# Point mutations in a nanobody designed against an Algoriphagus VOC domain-containing protein

The target was a VOC domain-containing protein from Algoriphagus, possibly a single domain of it. The site spanned helices, strands and loops, mixing aromatic and proline surfaces with charged side chains. All structures and binding outcomes were predicted by a model, and none was measured experimentally.

Target sequence: MIDIERLDHVLITIPPNTREEVKRFYTETLLLKEIPGTHPNGAIWIQIGEIELHIREEDDHQSASARHSAWVVKDLEAAKAFLQKENIEISFSSLIEGRDRCFFRDPWGNRFELIEYGK

Starting nanobody: QVQLQESGGGLVQAGGSLRLSCVASGRPVSTLFMVWFRQAPGKERKFVAAITGTYLAYAESVKGRFTISRDNAKNTVHLQMNSLKPEDTAVYYCHSFTVESSDPYWGKGTQVTVSS

Co-folded model of the target and the binder:
């Protein structure tokens, strides 16, 4: 039996030689915090709540996929307004009882879901 | 649902220019992630340039020489390729998707050949 305690991090890919533009997007456009230091494989590490988002260049990066992680936010309407202000397209999915949600992608095609639980 | 058609490929001498076009149908290009890839014979497909919303991205090997742009009125994305090198020889593919779509769309490709 694998006795799992928690999810520690997730990894996404980006095209080769885009590292600096990607870092600017996550830190300057999304206003997320970079975890400083030299990380394995030259990855960019971003703090997402209690876990890490690892971002690595990959030669065969796939720009379109349904794959995503879901991030819980305290105020989804504020998050939507923020993304729209930054000219980031969002989409809406069917309502799931007890949670509101939307999706967006970074400029390199990585997909994310934003979720607010409750009412 | 989205169909993509590339044009503008051909044979050109090193130092020359070409302009590729990708005409989309089925959706306005303003709502699409539009990406150019290229594939040299026997090589992996490689990212060239992307446009989505106001964001532009370029592979380092083409930065300063290639320009991606969007013409919403013609539902077309362009790749202006200047100062072409033999290393730019490849089939160039237009690629598209949306926030919702898990079915990425690919054009059939257009051949670019740069002679020395």
């Amino acid at each position: 039996m694998i006795d799992i305690e928690r999810l520690d991090h997730v990894l996404i890919t980006i095209p080769p030689n885009t590292r600096e533009e990607v870092k600017r997007f996550y830190t300057e456009t999304l206003l997320l915090k970079e975890i400083p230091g030299t990380h394995p494989n030259g990855a960019i590490w971003i703090q997402i709540g209690e876990i890490e988002l690892h971002i690595r260049e990959e030669d065969d990066h796939q720009s379109a996929s349904a794959r995503h992680s879901a991030w819980v936010v305290k105020d989804l309407e504020a998050a939507k307004a923020f993304l729209q202000k930054e000219n980031i397209e969002i989409s809406f999915s069917s309502l799931i009882e007890g949670r509101d949600r939307c999706f967006f992608r970074d400029p390199w095609g990585n997909r994310f879901e934003l979720i607010e639980y409750g009412k | 649902q989205v169909q993509l058609q590339e044009s503008g490929g051909g044979l050109v001498q090193a130092g020359g220019s070409l302009r590729l076009s990708c005409v989309a149908s089925g959706r306005p290009v303003s709502t699409l992630f539009m990406v150019w890839f290229r594939q040299a014979p026997g090589k992996e497909r490689k990212f060239v340039a992307a446009i989505t919303g106001t964001y532009l991205a370029y592979a380092e090997s083409v930065k300063g020489r290639f320009t991606i742009s969007r013409d919403n009125a013609k539902n077309t994305v362009h790749l202006q390729m200047n100062s072409l090198k033999p290393e730019d020889t490849a089939v160039y593919y237009c690629h598209s998707f949306t926030v919702e779509s898990s079915d990425p769309y690919w054009g059939k490709g257009t051949q670019v050949t740069v002679s020395s």

Numbering is sequential along each chain and follows no antibody scheme. Initially, the binder's CDR2 loop lay against target Phe25, Pro107 and Trp108, while CDR3 covered the region around target Ser63, Ser91, Arg105 and Arg111. Each mutation was made in the running best binder and carried forward only where stated.

## 1. Phe97Ile

For the Phe97Ile variant, binding was predicted to be weaker than for the starting design. In CDR3, Phe97 had rested against target Ser63, Ala64, Arg105 and Gly109. The variant could not be placed reliably, perhaps because branched isoleucine cannot reproduce a broad, flat ring.

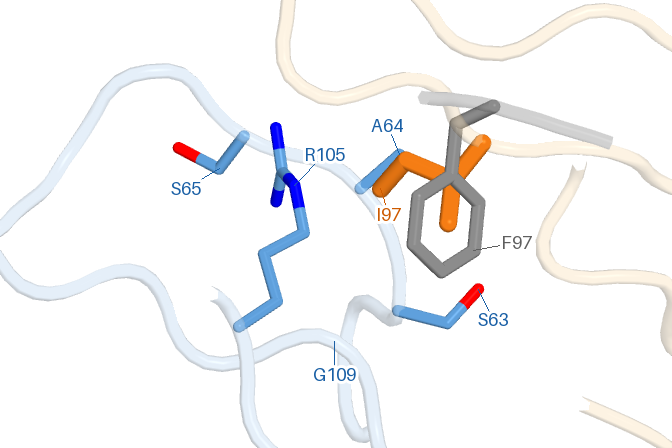
Phe97Ile overlaid on the earlier pose, with the old side chain gray, the new one orange, and target Ser63, Ala64, Arg105 and Gly109 blue. The close-ups each come from a single predicted structure, whose polar contacts are dashed; the text goes by what most predictions agree on, which may be fewer bonds.

## 2. Tyr55Phe

With Tyr55Phe, the variant was expected to far outperform the running best. This CDR2 ring kept target Phe25 and Pro107 and also reached Arg24 and Trp108. Nearby, the binder's Leu56 backbone gained a hydrogen bond to target Arg24, while target Glu21 gained packing from binder Ala57 and a salt bridge with binder Lys63. Removing the hydroxyl, which is costly to bury unpaired, probably let the ring settle into this largely nonpolar patch. The mutation was carried forward.

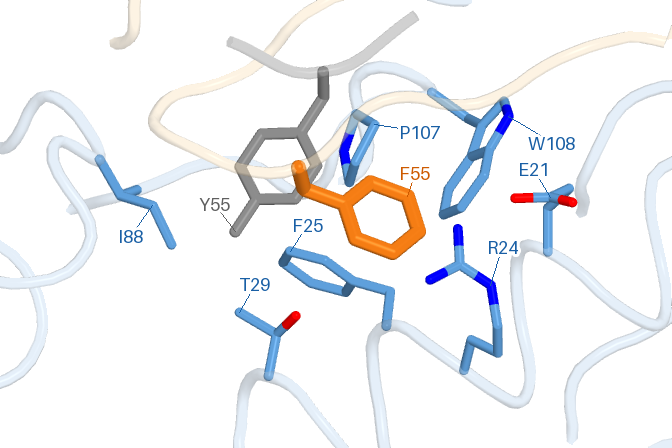
Tyr55Phe with target Glu21, Arg24, Phe25, Pro107 and Trp108.

## 3. Thr98Pro

Modeling suggested that, upon Thr98Pro, the binder lost much of its affinity. The backbone of Thr98, in CDR3, had hydrogen-bonded to target Arg105, and the variant had no dependable pose. Proline restricts the backbone and lacks an amide hydrogen, so it may have distorted the loop.

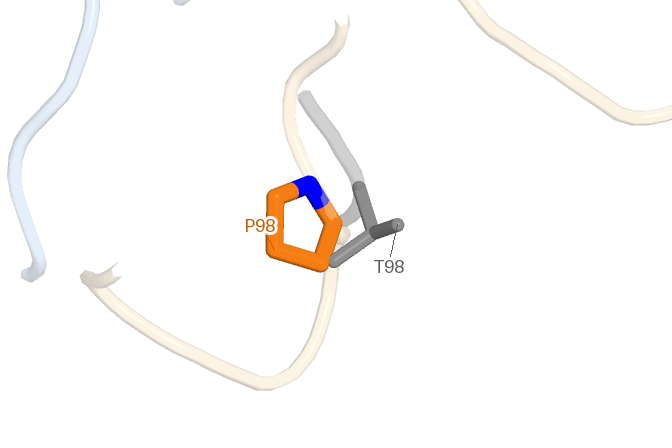
Thr98Pro, with no target residue near enough to draw.

## 4. Gly53Leu

Following Gly53Leu, predicted binding was severely impaired. Gly53, in CDR2, had shared a backbone-to-backbone hydrogen bond with target Asn87. The variant's placement was uncertain, suggesting that this close approach needed glycine's small size or conformational freedom.

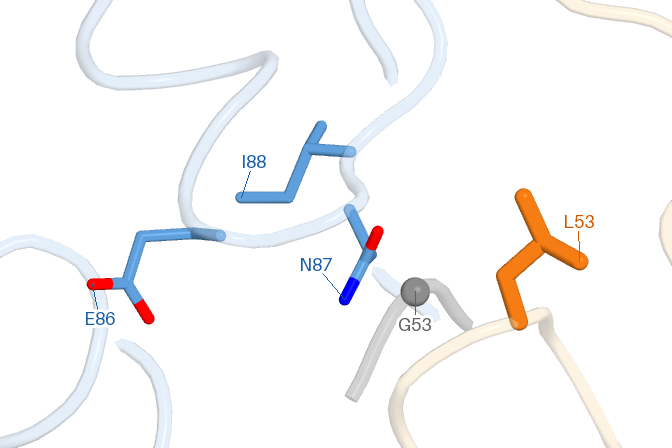
Gly53Leu beside target Glu86, Asn87 and Ile88.

## 5. Ala50Trp

For the Ala50Trp variant, the computed interface was weaker. Ala50, in CDR2, had only grazed target Pro107. Tryptophan hydrogen-bonded to that residue's backbone and met target His61 and Trp108, but the binder shifted. Despite gains elsewhere, binder Phe47 lost target Thr18 and Trp108, and binder Phe55 lost target Arg24. The added bulk apparently displaced more useful packing than it supplied.

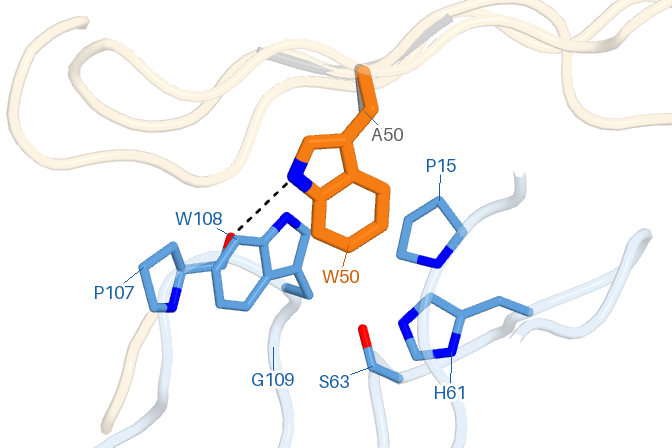
Ala50Trp, with the old binder overlaid on the new pose, near target His61, Pro107 and Trp108.

## 6. Ala57Leu

Against Ala57Leu, the running best was predicted to remain much the better binder. Ala57, in CDR2, had fitted against target Glu21 and Trp108. No convincing arrangement emerged with leucine, which may have been too large for that space.

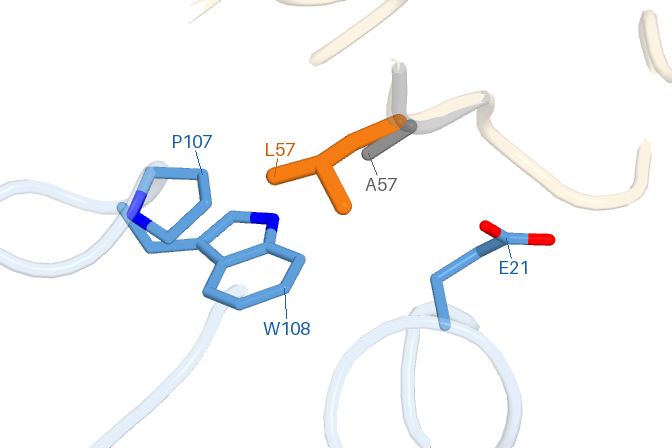
Ala57Leu overlaid on the earlier pose, with target Glu21, Pro107 and Trp108.

## 7. Leu56Gly

Modeling suggested that Leu56Gly cost the binder affinity. This CDR2 position kept its backbone hydrogen bond to target Arg24, and binder Ser102 gained contact with target Ser65, so the contacts did not explain the loss. Glycine may have made the loop too flexible.

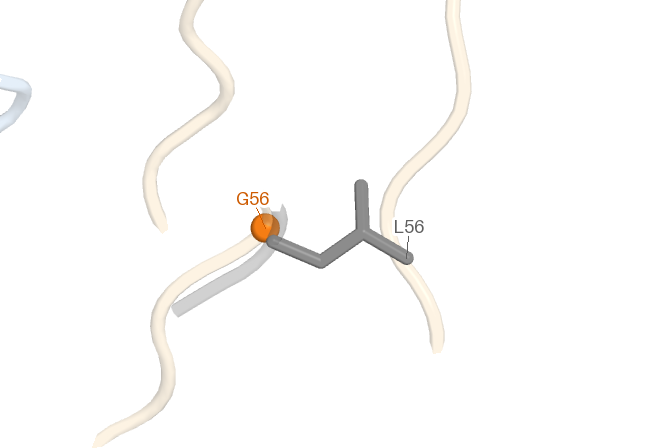
Leu56Gly, with no target residue within drawing range.

## 8. Phe97Ser

Following Phe97Ser, the complex showed greatly impaired binding in the model. In the running best, this CDR3 ring lay against target Ser63, Arg105 and Gly109, whereas small, polar serine gave no reliable pose. Together with isoleucine, this pointed to a need for a broad aromatic surface.

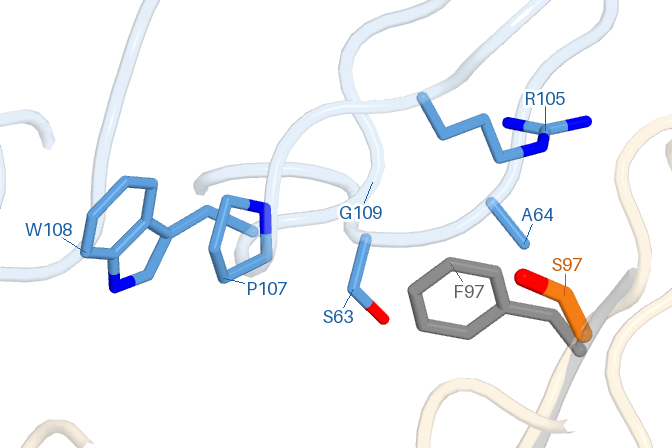
Phe97Ser with target Ser63, Arg105, Trp108 and Gly109.

## 9. Phe33Ala

For the Phe33Ala variant, predicted binding was about the same. Phe33, in CDR1, had touched target Glu89 and Arg105, while alanine made no consistent contact. Gains in CDR3 may have compensated: Phe97 reached target Trp108, and the Val99 backbone hydrogen-bonded to target Glu89.

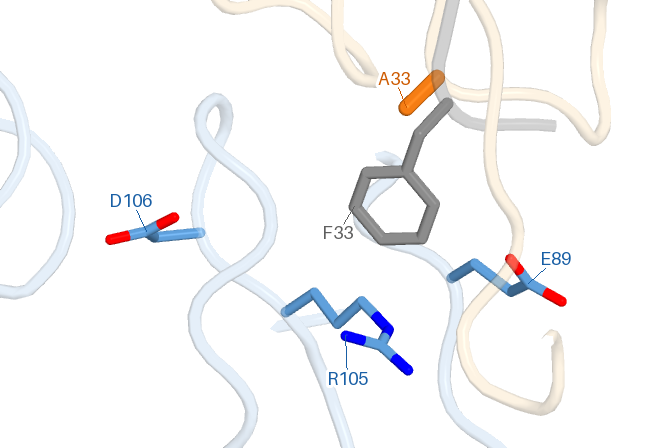
Phe33Ala near target Glu89, Arg105 and Asp106.

## 10. Thr52Phe

Compared with Thr52Phe, the running best was expected to bind far better. Thr52, in CDR2, had sat against target Pro107. The variant could not be positioned with confidence, possibly because the ring crowded a closely fitting loop.

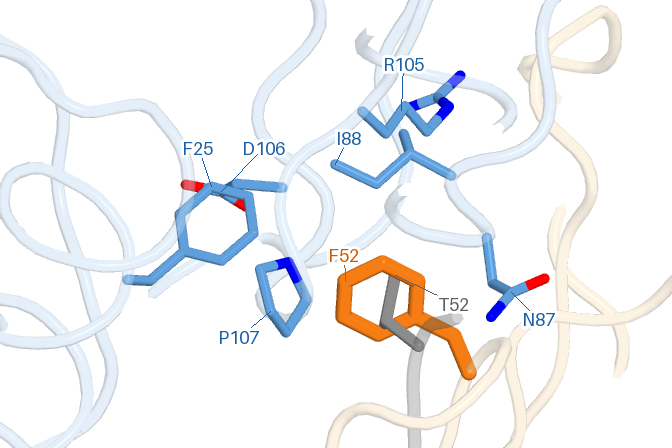
Thr52Phe with target Phe25, Asn87, Ile88 and Pro107.

## 11. Phe33His

Modeling suggested that, upon Phe33His, the binder gained affinity. This CDR1 residue gave up target Glu89, stayed against Arg105 and added a hydrogen bond to the Asp106 backbone. Binder Arg27 formed a salt bridge with target Glu89, and the CDR3 gains seen with alanine recurred, although binder Phe47 lost target Pro15. Since alanine had brought no net benefit, the polar ring's hydrogen bond and the salt bridge plausibly made the difference. The mutation was carried forward.

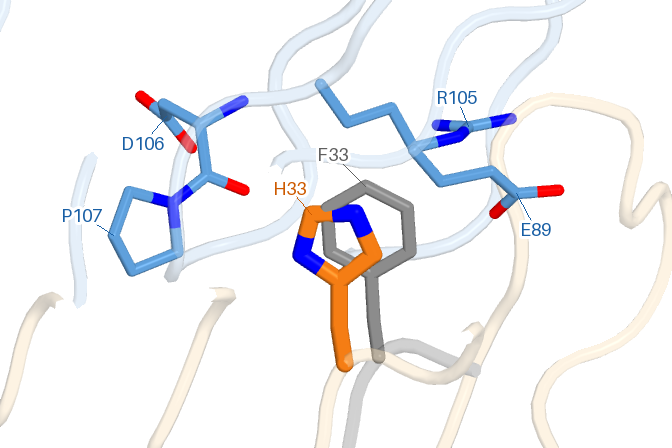
Phe33His with target Glu89, Arg105, Asp106 and Pro107.

## 12. Ala50Pro

Following Ala50Pro, computed binding was impaired. Proline made fuller contact with target Pro107 than alanine had, but binder His33 lost its hydrogen bond to target Asp106, and binder Phe97 left target Trp108. The rigid residue in CDR2 may have disturbed its neighbors.

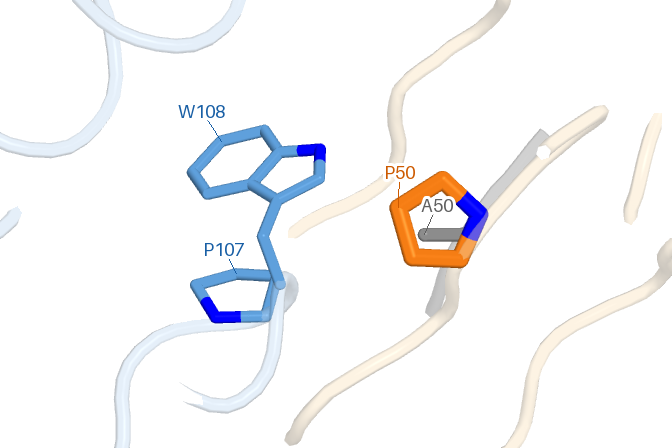
Ala50Pro beside target Pro107 and Trp108.

## 13. Phe55Ile

For the Phe55Ile variant, the interface was predicted to be far weaker. Isoleucine retained target Phe25 and Pro107 but not Arg24 or Trp108. Some contacts formed elsewhere, yet binder Arg27, His33 and Thr54 lost polar links to target Glu89, Asp106 and Glu86, respectively. The CDR2 ring therefore seemed to help seat the wider interface.

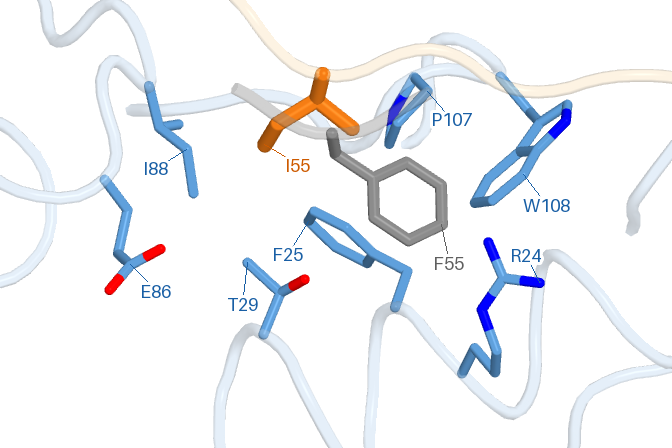
Phe55Ile with target Arg24, Phe25, Glu86, Pro107 and Trp108.

## 14. Tyr58Phe

With Tyr58Phe, the variant was expected to roughly match the running best. Either ring at this CDR2 position only brushed target Glu21, so the hydroxyl probably mattered little at the edge of the interface.

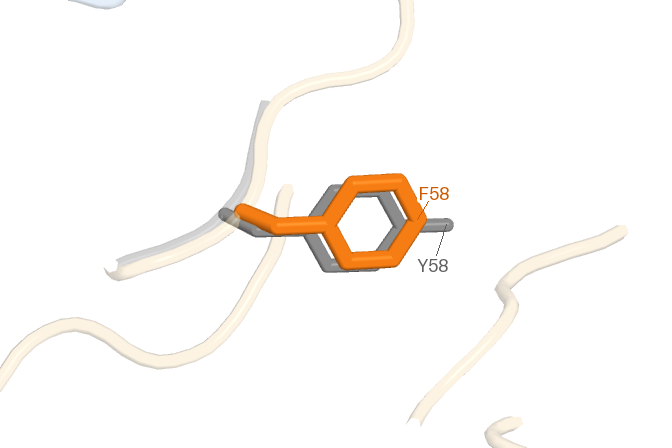
Tyr58Phe, with no target residue close enough to appear.

## 15. Phe55Arg

Modeling suggested that, upon Phe55Arg, affinity fell sharply. The CDR2 ring had nestled among target Arg24, Phe25, Pro107 and Trp108, and its replacement yielded no trustworthy pose. A positive charge was probably unfavorable among nonpolar groups and beside a target arginine.

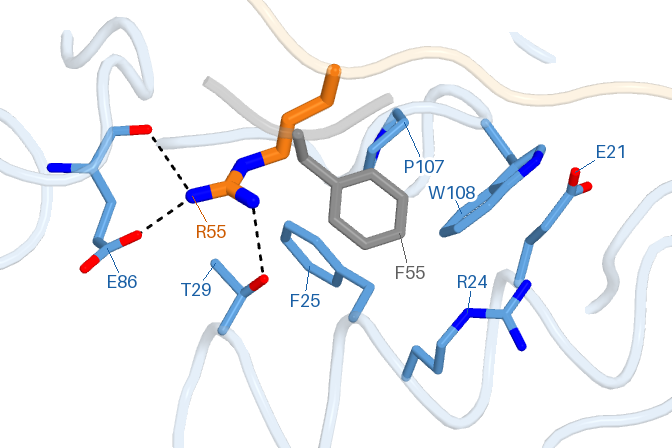
Phe55Arg with target Glu21, Arg24, Phe25, Pro107 and Trp108.

## 16. Leu56Lys

Following Leu56Lys, predicted binding was essentially unchanged. The backbone hydrogen bond from this CDR2 position to target Arg24 persisted. Given the glycine result, having a side chain to restrain the loop may have mattered more than its chemistry.

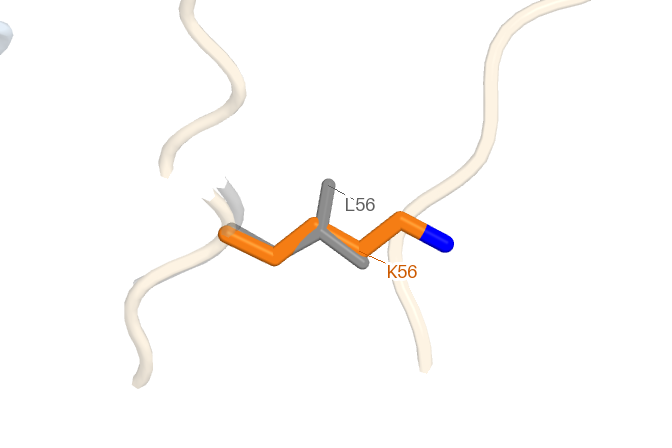
Leu56Lys, with no target residue near enough to show.

## 17. Val99Trp

For the Val99Trp variant, modeled binding was much weaker. This CDR3 position still touched target Glu89, Ser91 and Phe103 and hydrogen-bonded to Arg105, but lost Phe104 and its backbone hydrogen bonds to Glu89 and Arg111. Binder Glu100 also lost target Ser91 and its salt bridge with target Arg111. The bulky indole probably pushed the loop out of place.

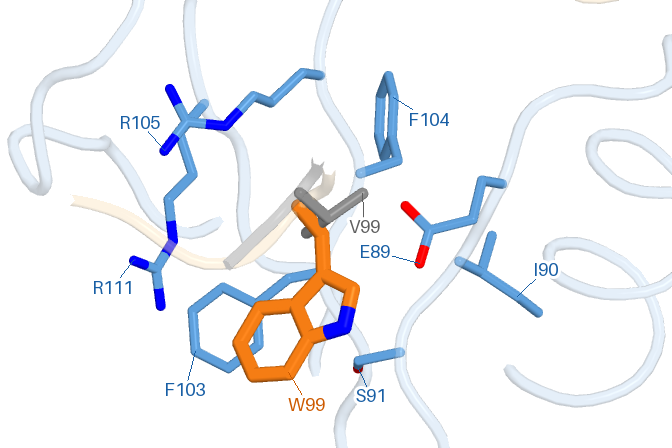
Val99Trp with target Glu89, Ser91, Phe103, Phe104, Arg105 and Arg111.

## Final design and target preferences

The best design combined Tyr55Phe and Phe33His. It was predicted to bind far better than the starting nanobody, with moderate confidence in its interface.

Final sequence: QVQLQESGGGLVQAGGSLRLSCVASGRPVSTLHMVWFRQAPGKERKFVAAITGTFLAYAESVKGRFTISRDNAKNTVHLQMNSLKPEDTAVYYCHSFTVESSDPYWGKGTQVTVSS

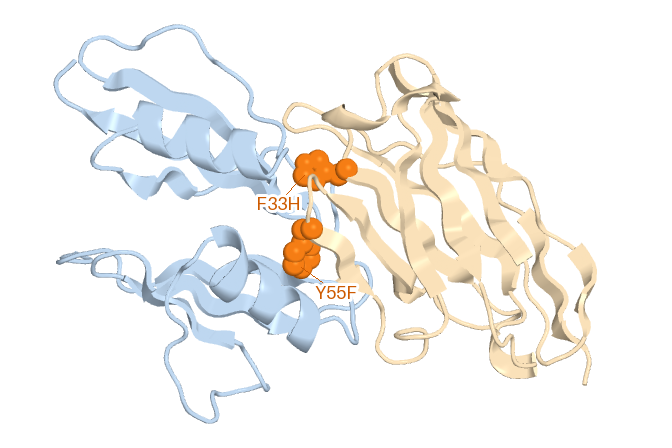
The final complex, with the target pale blue, the binder pale orange, and the Phe33His and Tyr55Phe side chains as orange spheres.

The predictions favored phenylalanine at binder position 55, against target Arg24, Phe25, Pro107 and Trp108, over tyrosine, isoleucine or arginine. Around target Arg105, they favored phenylalanine at binder position 97 and a hydrogen-bonding histidine at 33. A compact valine at 99 appeared to preserve CDR3's backbone hydrogen bonds and the salt bridge from binder Glu100 to target Arg111.

In CDR2, the predictions favored keeping Ala50, Thr52, Gly53 and Ala57 small, while tolerating lysine at 56 and phenylalanine at 58. They disfavored added bulk at close-fitting positions, proline at 50 or 98, and glycine at 56.